# Side-chain replacements in a minibinder against a Bacteroidota peptide-binding protein

The target was a peptide-binding protein from Bacteroidota, possibly a single domain of it. The site comprised one face of a helix, adjoining loops and neighboring strands.

Target sequence: MSLLEKYKALTDAATAAGITDLAVREQEGILYVDGTAADGATKDHLWETYNLIDPNFASADLVLNVNVAANAAVTHAKVITQSSNLNIRKGPGTDQPVVGKAAHGEIITLVNRSNGLWWLVRTADGEEGYCYAQYLEPQP

Starting binder, 63 residues in two helices: MSKSELKEMKFELYEMIMYILLVEKRGKLSNEEKKILREIREEMMEILKEVIAMIAEAEKEEQ

This is the structural model for those sequences.
Amino acid sequence: MSLLEKYKALTDAATAAGITDLAVREQEGILYVDGTAADGATKDHLWETYNLIDPNFASADLVLNVNVAANAAVTHAKVITQSSNLNIRKGPGTDQPVVGKAAHGEIITLVNRSNGLWWLVRTADGEEGYCYAQYLEPQP
Amino acid sequence: MSKSELKEMKFELYEMIMYILLVEKRGKLSNEEKKILREIREEMMEILKEVIAMIAEAEKEEQ
């Protein structure tokens, strides 16, 4: 019995539940099922379906990487410059005056990410301004 | 413990048991290391059974 046949009930359940970015692939004797569930109940249903197929957790032939969609506002970011401080500017753009700096590795507040290139941030000291987004890593 | 907290614990147990099983069966480990991982996985499976039962009991009280 192929892994696809063995786990058909699981992959069918994922399709029926509307899992987004659903990807099913077999590699080196392991079936990988990846995707994004709309809520925790959907993730729960997939795990229960797996448990019906392999109730003793003995097969070692499946990886289920289905996580609930991130729907909370991300409120913090890490400064991921290589080593330097990150300029905080009055407005979005390299032509805008620098009004502060954030240190390499500092965790700062993300105020607004609606601009795709320049994100509005606030430091612990209360300095607010725009940073180039490529040097910020959102923290969940 | 709330039903919501029990369900989250259930997810964490499923994921840890699956990870331990993969390491146990496909990792490059000594026989003693495999035995230790199997014992941990089996204990976690017993905890999982208890958590599932607690969820079922909580759902019965809500109905």
């Amino acid at each position: 019995m192929s892994l696809l046949e063995k786990y058909k009930a699981l992959t069918d359940a994922a399709t029926a539940a509307g899992i987004t970015d659903l990807a099913v692939r077999e590699q080196e004797g392991i079936l990988y099922v990846d995707g994004t569930a709309a809520d925790g109940a959907t993730k729960d249903h997939l795990w229960e379906t797996y448990n019906l197929i392999d109730p003793n957790f003995a097969s070692a032939d499946l990886v289920l990487n289905v996580n609930v969609a991130a729907n909370a506002a991300v409120t913090h970011a890490k400064v991921i410059t290589q080593s330097s401080n990150l300029n905080i500017r009055k407005g979005p753009g390299t032509d805008q005056p620098v009004v502060g700096k954030a240190a390499h590795g500092e965790i700062i507040t993300l105020v607004n990410r609606s601009n795709g290139l320049w994100w509005l941030v606030r430091t612990a000291d209360g300095e607010e301004g725009y940073c180039y987004a490529q040097y910020l890593e959102p923290q969940p | 413990m709330s039903k919501s907290e029990l369900k989250e614990m259930k997810f964490e147990l499923y994921e840890m048991i699956m990870y331990i099983l993969l390491v146990e069966k496909r990792g490059k480990l000594s026989n003693e290391e495999k035995k230790i991982l199997r014992e941990i996985r089996e204990e976690m499976m017993e905890i999982l059974k208890e958590v599932i039962a607690m969820i079922a009991e909580a759902e019965k009280e809500e109905q």

All structures and binding outcomes were computed, and none was measured experimentally. Each candidate was built from and compared with the incumbent, the best design up to that point.

## Along the first helix

Candidate 1 carried Arg26Glu. Binder Arg26 had hydrogen-bonded to the backbone of target Glu28, Gly29 and Ala60 and packed on Ile30. The replacement was predicted to impair binding, and no reliable pose emerged. Glutamate cannot donate hydrogen bonds to backbone carbonyls, which probably contributed.

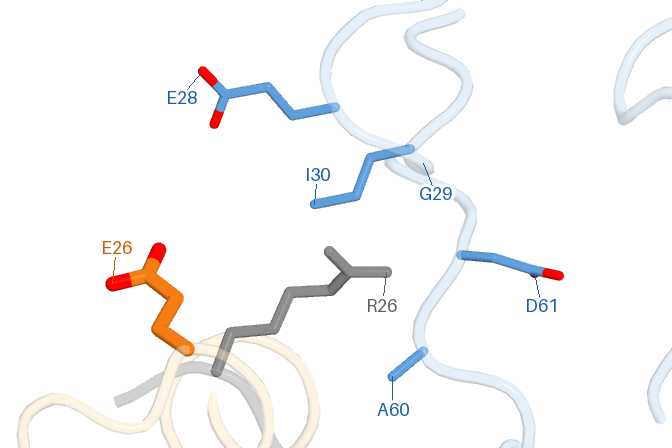
Arg26Glu near target Glu28, Gly29 and Ala60, with the old side chain gray, the new one orange and target residues blue. Dashes in these pictures mark polar contacts in a single prediction; the discussion ignores those that don't recur across predictions.

Candidate 2 introduced Lys7Tyr, where the lysine had only grazed target Asp44. This was expected to enhance affinity greatly, and it became the incumbent. Tyr7 packed on Asp44, probably supplying a broader, more rigid surface. Binder Tyr14 gained a hydrogen bond to target Asn51, while binder Phe11 left target Trp47.

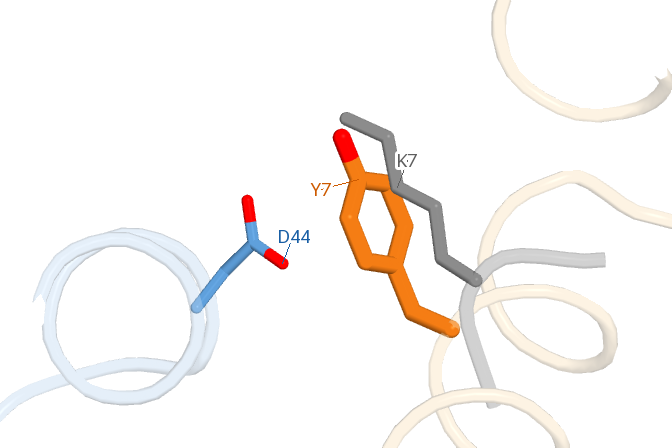
Lys7Tyr beside target Asp44.

Candidate 3 combined Tyr19Glu, at a position without steady contacts, with Leu21Ile, whose leucine had packed on target Phe57, Ala58 and Ala60. Predicted binding was severely impaired, and the pose was uncertain. Isoleucine's branching may have suited that loop poorly, but the two effects were inseparable.

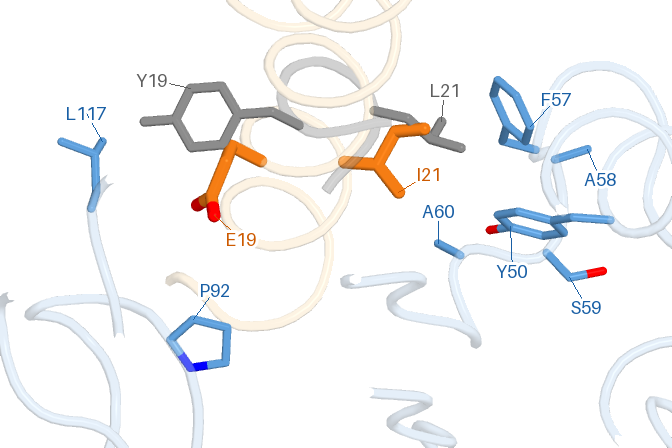
Leu21Ile and Tyr19Glu with target residues including Phe57, Ala58 and Ala60.

Candidate 4 paired Glu15Asn with Leu22Met. Binder Glu15 had formed a salt bridge with target Lys43 and packed on Trp47; binder Leu22 had touched target Ala60. Expected affinity fell sharply. Met22 added target Ile30 and Leu62, but Asn15 made only marginal contacts, suggesting that extra packing could not offset the lost charge pair.

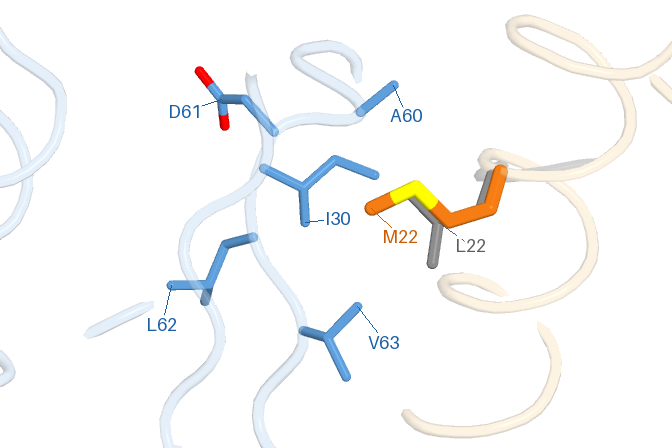
Leu22Met near target Ile30, Ala60 and Leu62.

Candidate 5 carried Tyr14Ile. The tyrosine had packed on target Trp47 and Phe57 and hydrogen-bonded to Glu48 and Asn51. Binding was predicted to be greatly impaired, with no dependable pose. Isoleucine presumably lacked both the aromatic surface and the hydroxyl that suited this spot.

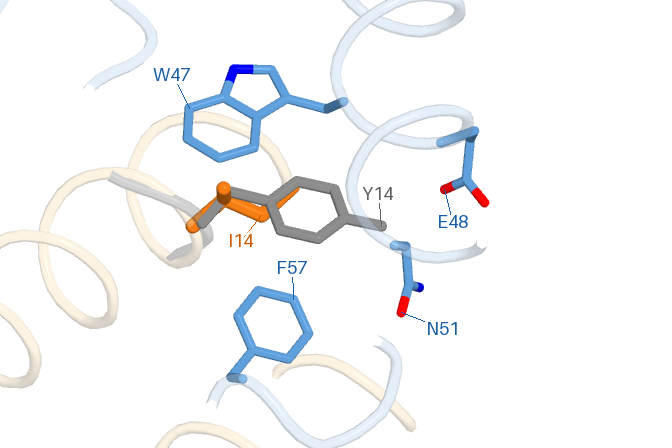
Tyr14Ile, overlaid on the earlier pose, with target Trp47, Glu48, Asn51 and Phe57.

## The target's loops and their surroundings

Candidate 6 joined Leu21Ile to Met45Phe. Both original residues had packed on target Phe57, with the methionine also contacting Asn56. The pair was expected to reduce affinity. Ile21 kept only Phe57, and Phe45 merely brushed Asn56, so thinner coverage of this loop was a plausible cause.

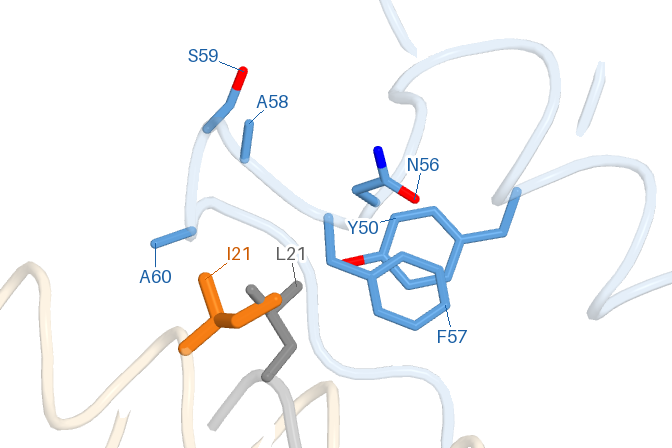
Leu21Ile beside target Phe57, Ala58 and Ala60.

Candidate 7 combined Tyr19Asp, away from any steady contact, with Arg26Tyr at the backbone-binding arginine. It was predicted to impair binding. Asp19 remained unengaged. Tyr26 packed on target Ile30 and Ala60 but hydrogen-bonded only to Ala60, apparently an incomplete substitute for arginine's several donors.

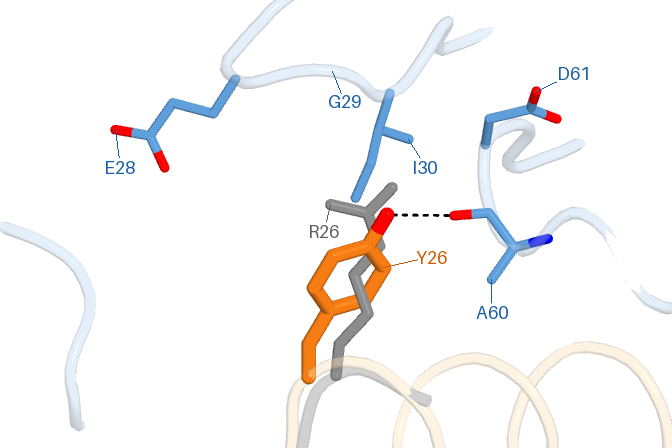
Arg26Tyr near target Glu28, Gly29, Ile30 and Ala60.

Candidate 8 carried Phe11Ser and Leu22His. The phenylalanine had covered target Gly40, Lys43 and Asp44, and the leucine had touched Ala60. Expected affinity was reduced. His22 packed more widely and hydrogen-bonded to the target Leu62 backbone, but Ser11 retained little contact and binder Arg26 lost its bonds to target Glu28 and Gly29. Either loss could have been responsible.

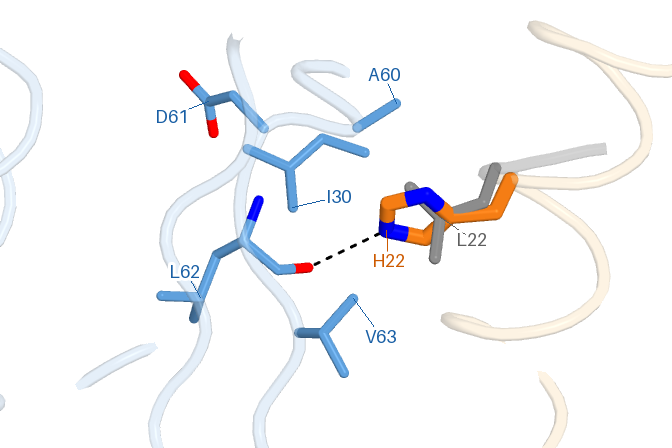
Leu22His near target Ile30, Ala60, Leu62 and Val63.

## The binder's ends and the central interface

Candidate 9 introduced Lys3Leu and Glu62Met at terminal positions that had lacked steady contacts. Together they were predicted to improve binding, giving a new incumbent. In a shifted pose, binder Leu3 packed on target Tyr132, and binder Met62 on target Thr94 and Trp118. Added nonpolar contact may have helped, although neither replacement was tested alone.

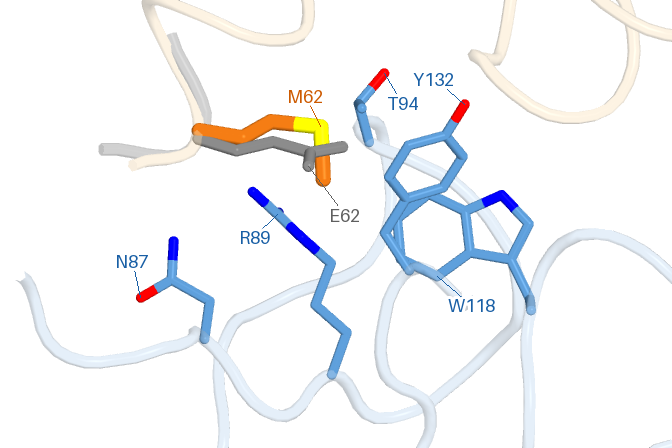
Glu62Met near target Thr94 and Trp118, with the old binder overlaid on the new pose.

Candidate 10 placed Leu21Met against target Phe57, Ala58 and Ala60. Expected affinity was essentially unchanged, and the incumbent stood. Methionine kept the same partners, suggesting that a flexible nonpolar chain could stand in for leucine.

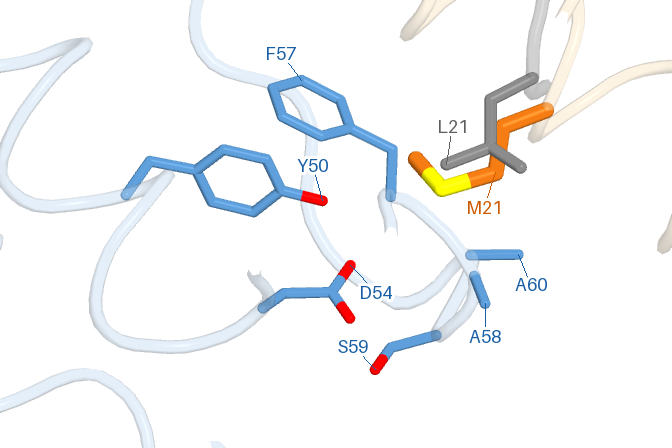
Leu21Met beside target Phe57, Ala58 and Ala60.

Candidate 11 paired Leu3His with Arg26Asn, replacing the residues that had contacted target Tyr132 and the loop backbone, respectively. It was predicted to impair binding markedly. The pose moved, with His3 only skimming target Tyr130 and Asn26 scarcely reaching Ile30 and Ala60. Asparagine was probably too short to reproduce the arginine's bonds.

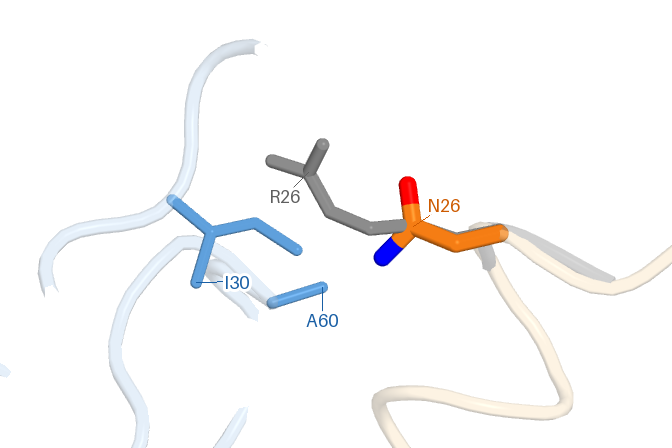
Arg26Asn near target Ile30 and Ala60, with the old binder overlaid on the new pose.

Candidate 12 carried Met45Arg, where methionine had packed on target Asn56 and Phe57. This was expected to reduce affinity. Arg45 kept both partners and hydrogen-bonded to the target Pro55 backbone, while binder Tyr14 lost its bond to target Asn51. These contacts did not clearly explain the result.

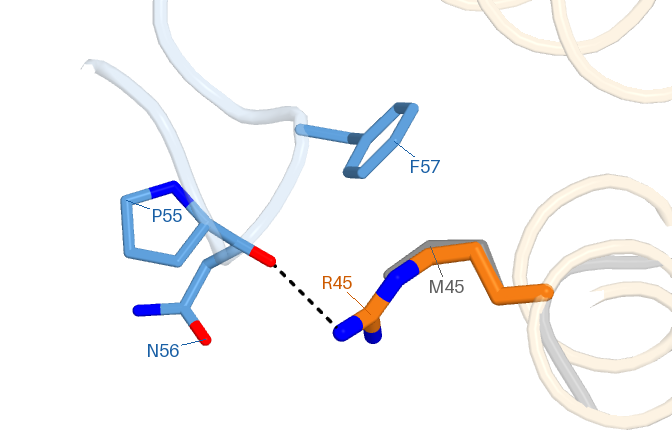
Met45Arg beside target Pro55, Asn56 and Phe57, with the old binder overlaid on the new pose.

Candidate 13 combined Lys10Leu and Gln63Glu. The lysine had formed salt bridges with target Asp44 and Glu48, whereas the glutamine had lightly touched Ser84. Predicted binding was strongly impaired, and no pose could be trusted. Removing the positive charge facing that acidic pair was the likelier cause.

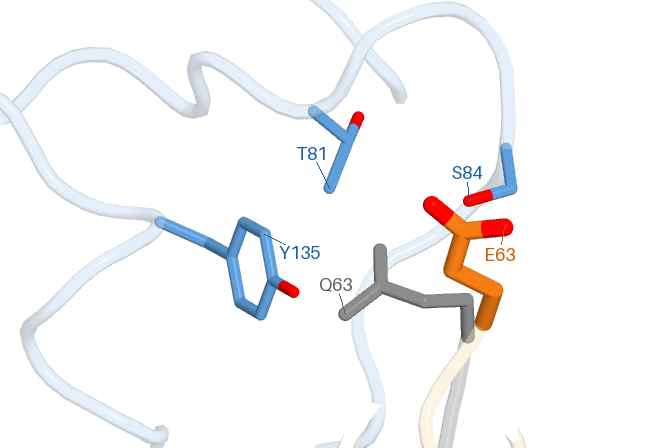
Gln63Glu, overlaid on the earlier pose, near target Thr81, Ser84 and Tyr135.

Candidate 14 joined Arg26Gln, again at the loop backbone, to Leu48Met, whose leucine had only grazed target Phe57. Expected affinity dropped steeply, and the binder's placement was uncertain. Glutamine's shorter reach and fewer donors offered a possible explanation.

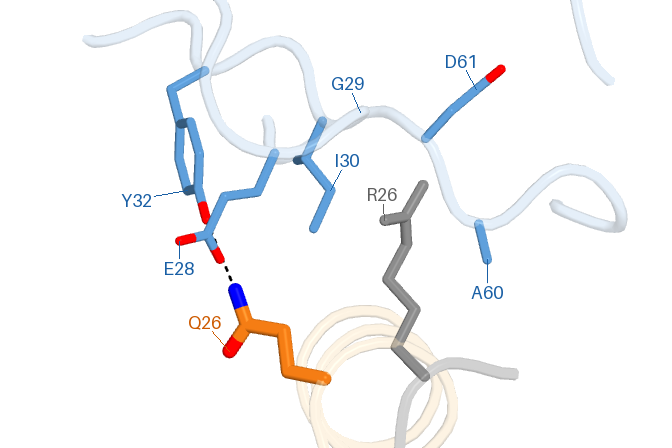
Arg26Gln near target Glu28, Gly29 and Ala60.

## The target's helix and the adjacent loop

Candidate 15 carried Tyr7Phe and Tyr14Arg. Binder Tyr7 had packed on target Asp44 and Leu117, and binder Tyr14 had bridged target Trp47, Phe57, Glu48 and Asn51. The pair was predicted to impair binding greatly. Phe7 traded Asp44 for target Tyr132. Arg14 kept the aromatic partners and formed a salt bridge with Asp44, but lost the tyrosine's hydrogen bonds. Binder Met18 and Leu21 also shed contacts, suggesting a poorer overall fit.

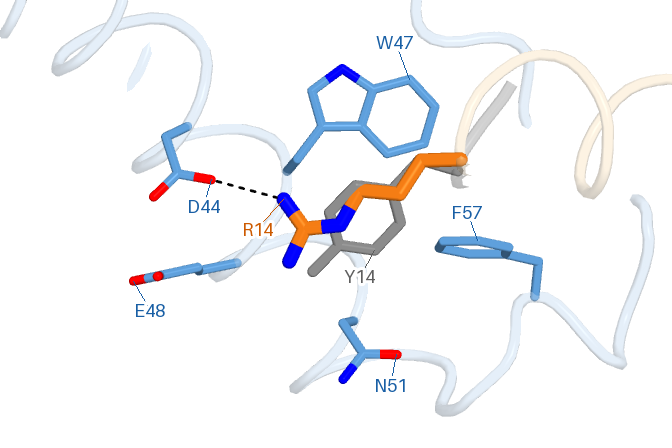
Tyr14Arg among target Asp44, Trp47, Glu48, Asn51 and Phe57.

Candidate 16 paired Met45Gln with Ile52Lys. The methionine had packed on target Asn56 and Phe57, and the isoleucine had made slight contact with Glu48. The combination was expected to enhance affinity and became the incumbent. Gln45 retained Phe57, and Lys52 formed a salt bridge with target Glu48. That charge pair may have driven the gain, which came despite losing the bond between binder Tyr14 and target Asn51.

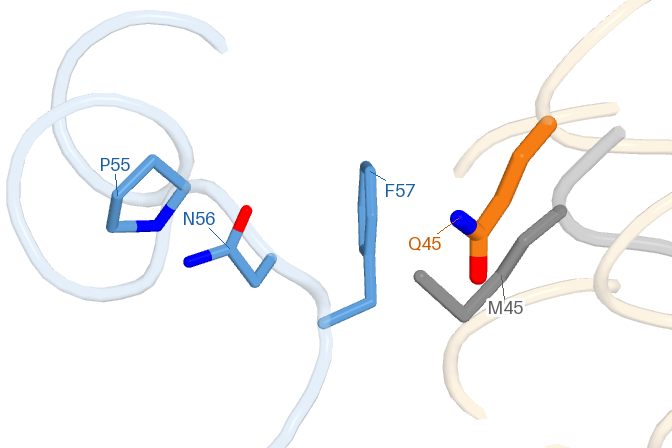
Met45Gln beside target Pro55, Asn56 and Phe57.

## The resulting interface

Candidate 16 was the best overall, carrying Lys3Leu, Lys7Tyr, Met45Gln, Ile52Lys and Glu62Met. Its interface was modelled with confidence, and its predicted binding far exceeded that of the starting design.

Final binder: MSLSELYEMKFELYEMIMYILLVEKRGKLSNEEKKILREIREEMQEILKEVKAMIAEAEKEMQ

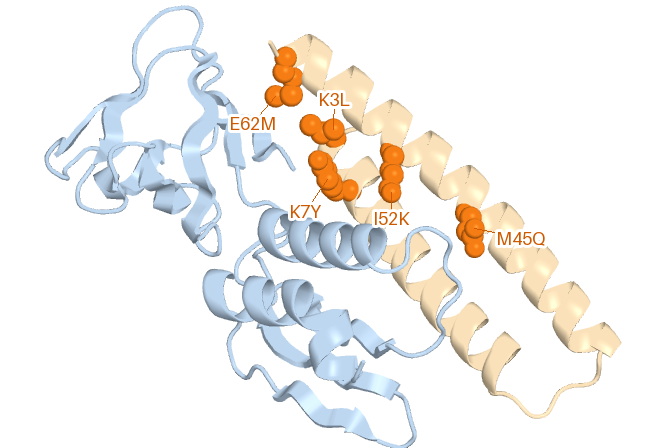
The final complex, with the target pale blue, the binder pale orange and replaced side chains as orange spheres.

The predictions favored a nonpolar center, with binder Tyr14, Ile17, Met18 and Leu21 covering target Trp47, Phe57 and nearby residues. Position 21 accepted leucine or methionine. Aromatic Tyr7 and Phe11 suited the target helix around Asp44. Complementary charges flanked the center: binder Lys10 met target Asp44 and Glu48, binder Lys52 met Glu48, and binder Glu15 met target Lys43. Binder Arg26 supplied a long hydrogen-bond donor for the loop backbone.

Nonpolar terminal residues appeared helpful, although their partners were uncertain: in the final model, binder Leu3 had moved to target Pro140 and binder Met62 had no steady contact. The predictions argued against replacing binder Tyr14 or Arg26 and against arginine at position 45. Less directly, they disfavored neutralizing Lys10 or Glu15, shrinking Phe11 and placing isoleucine at position 21.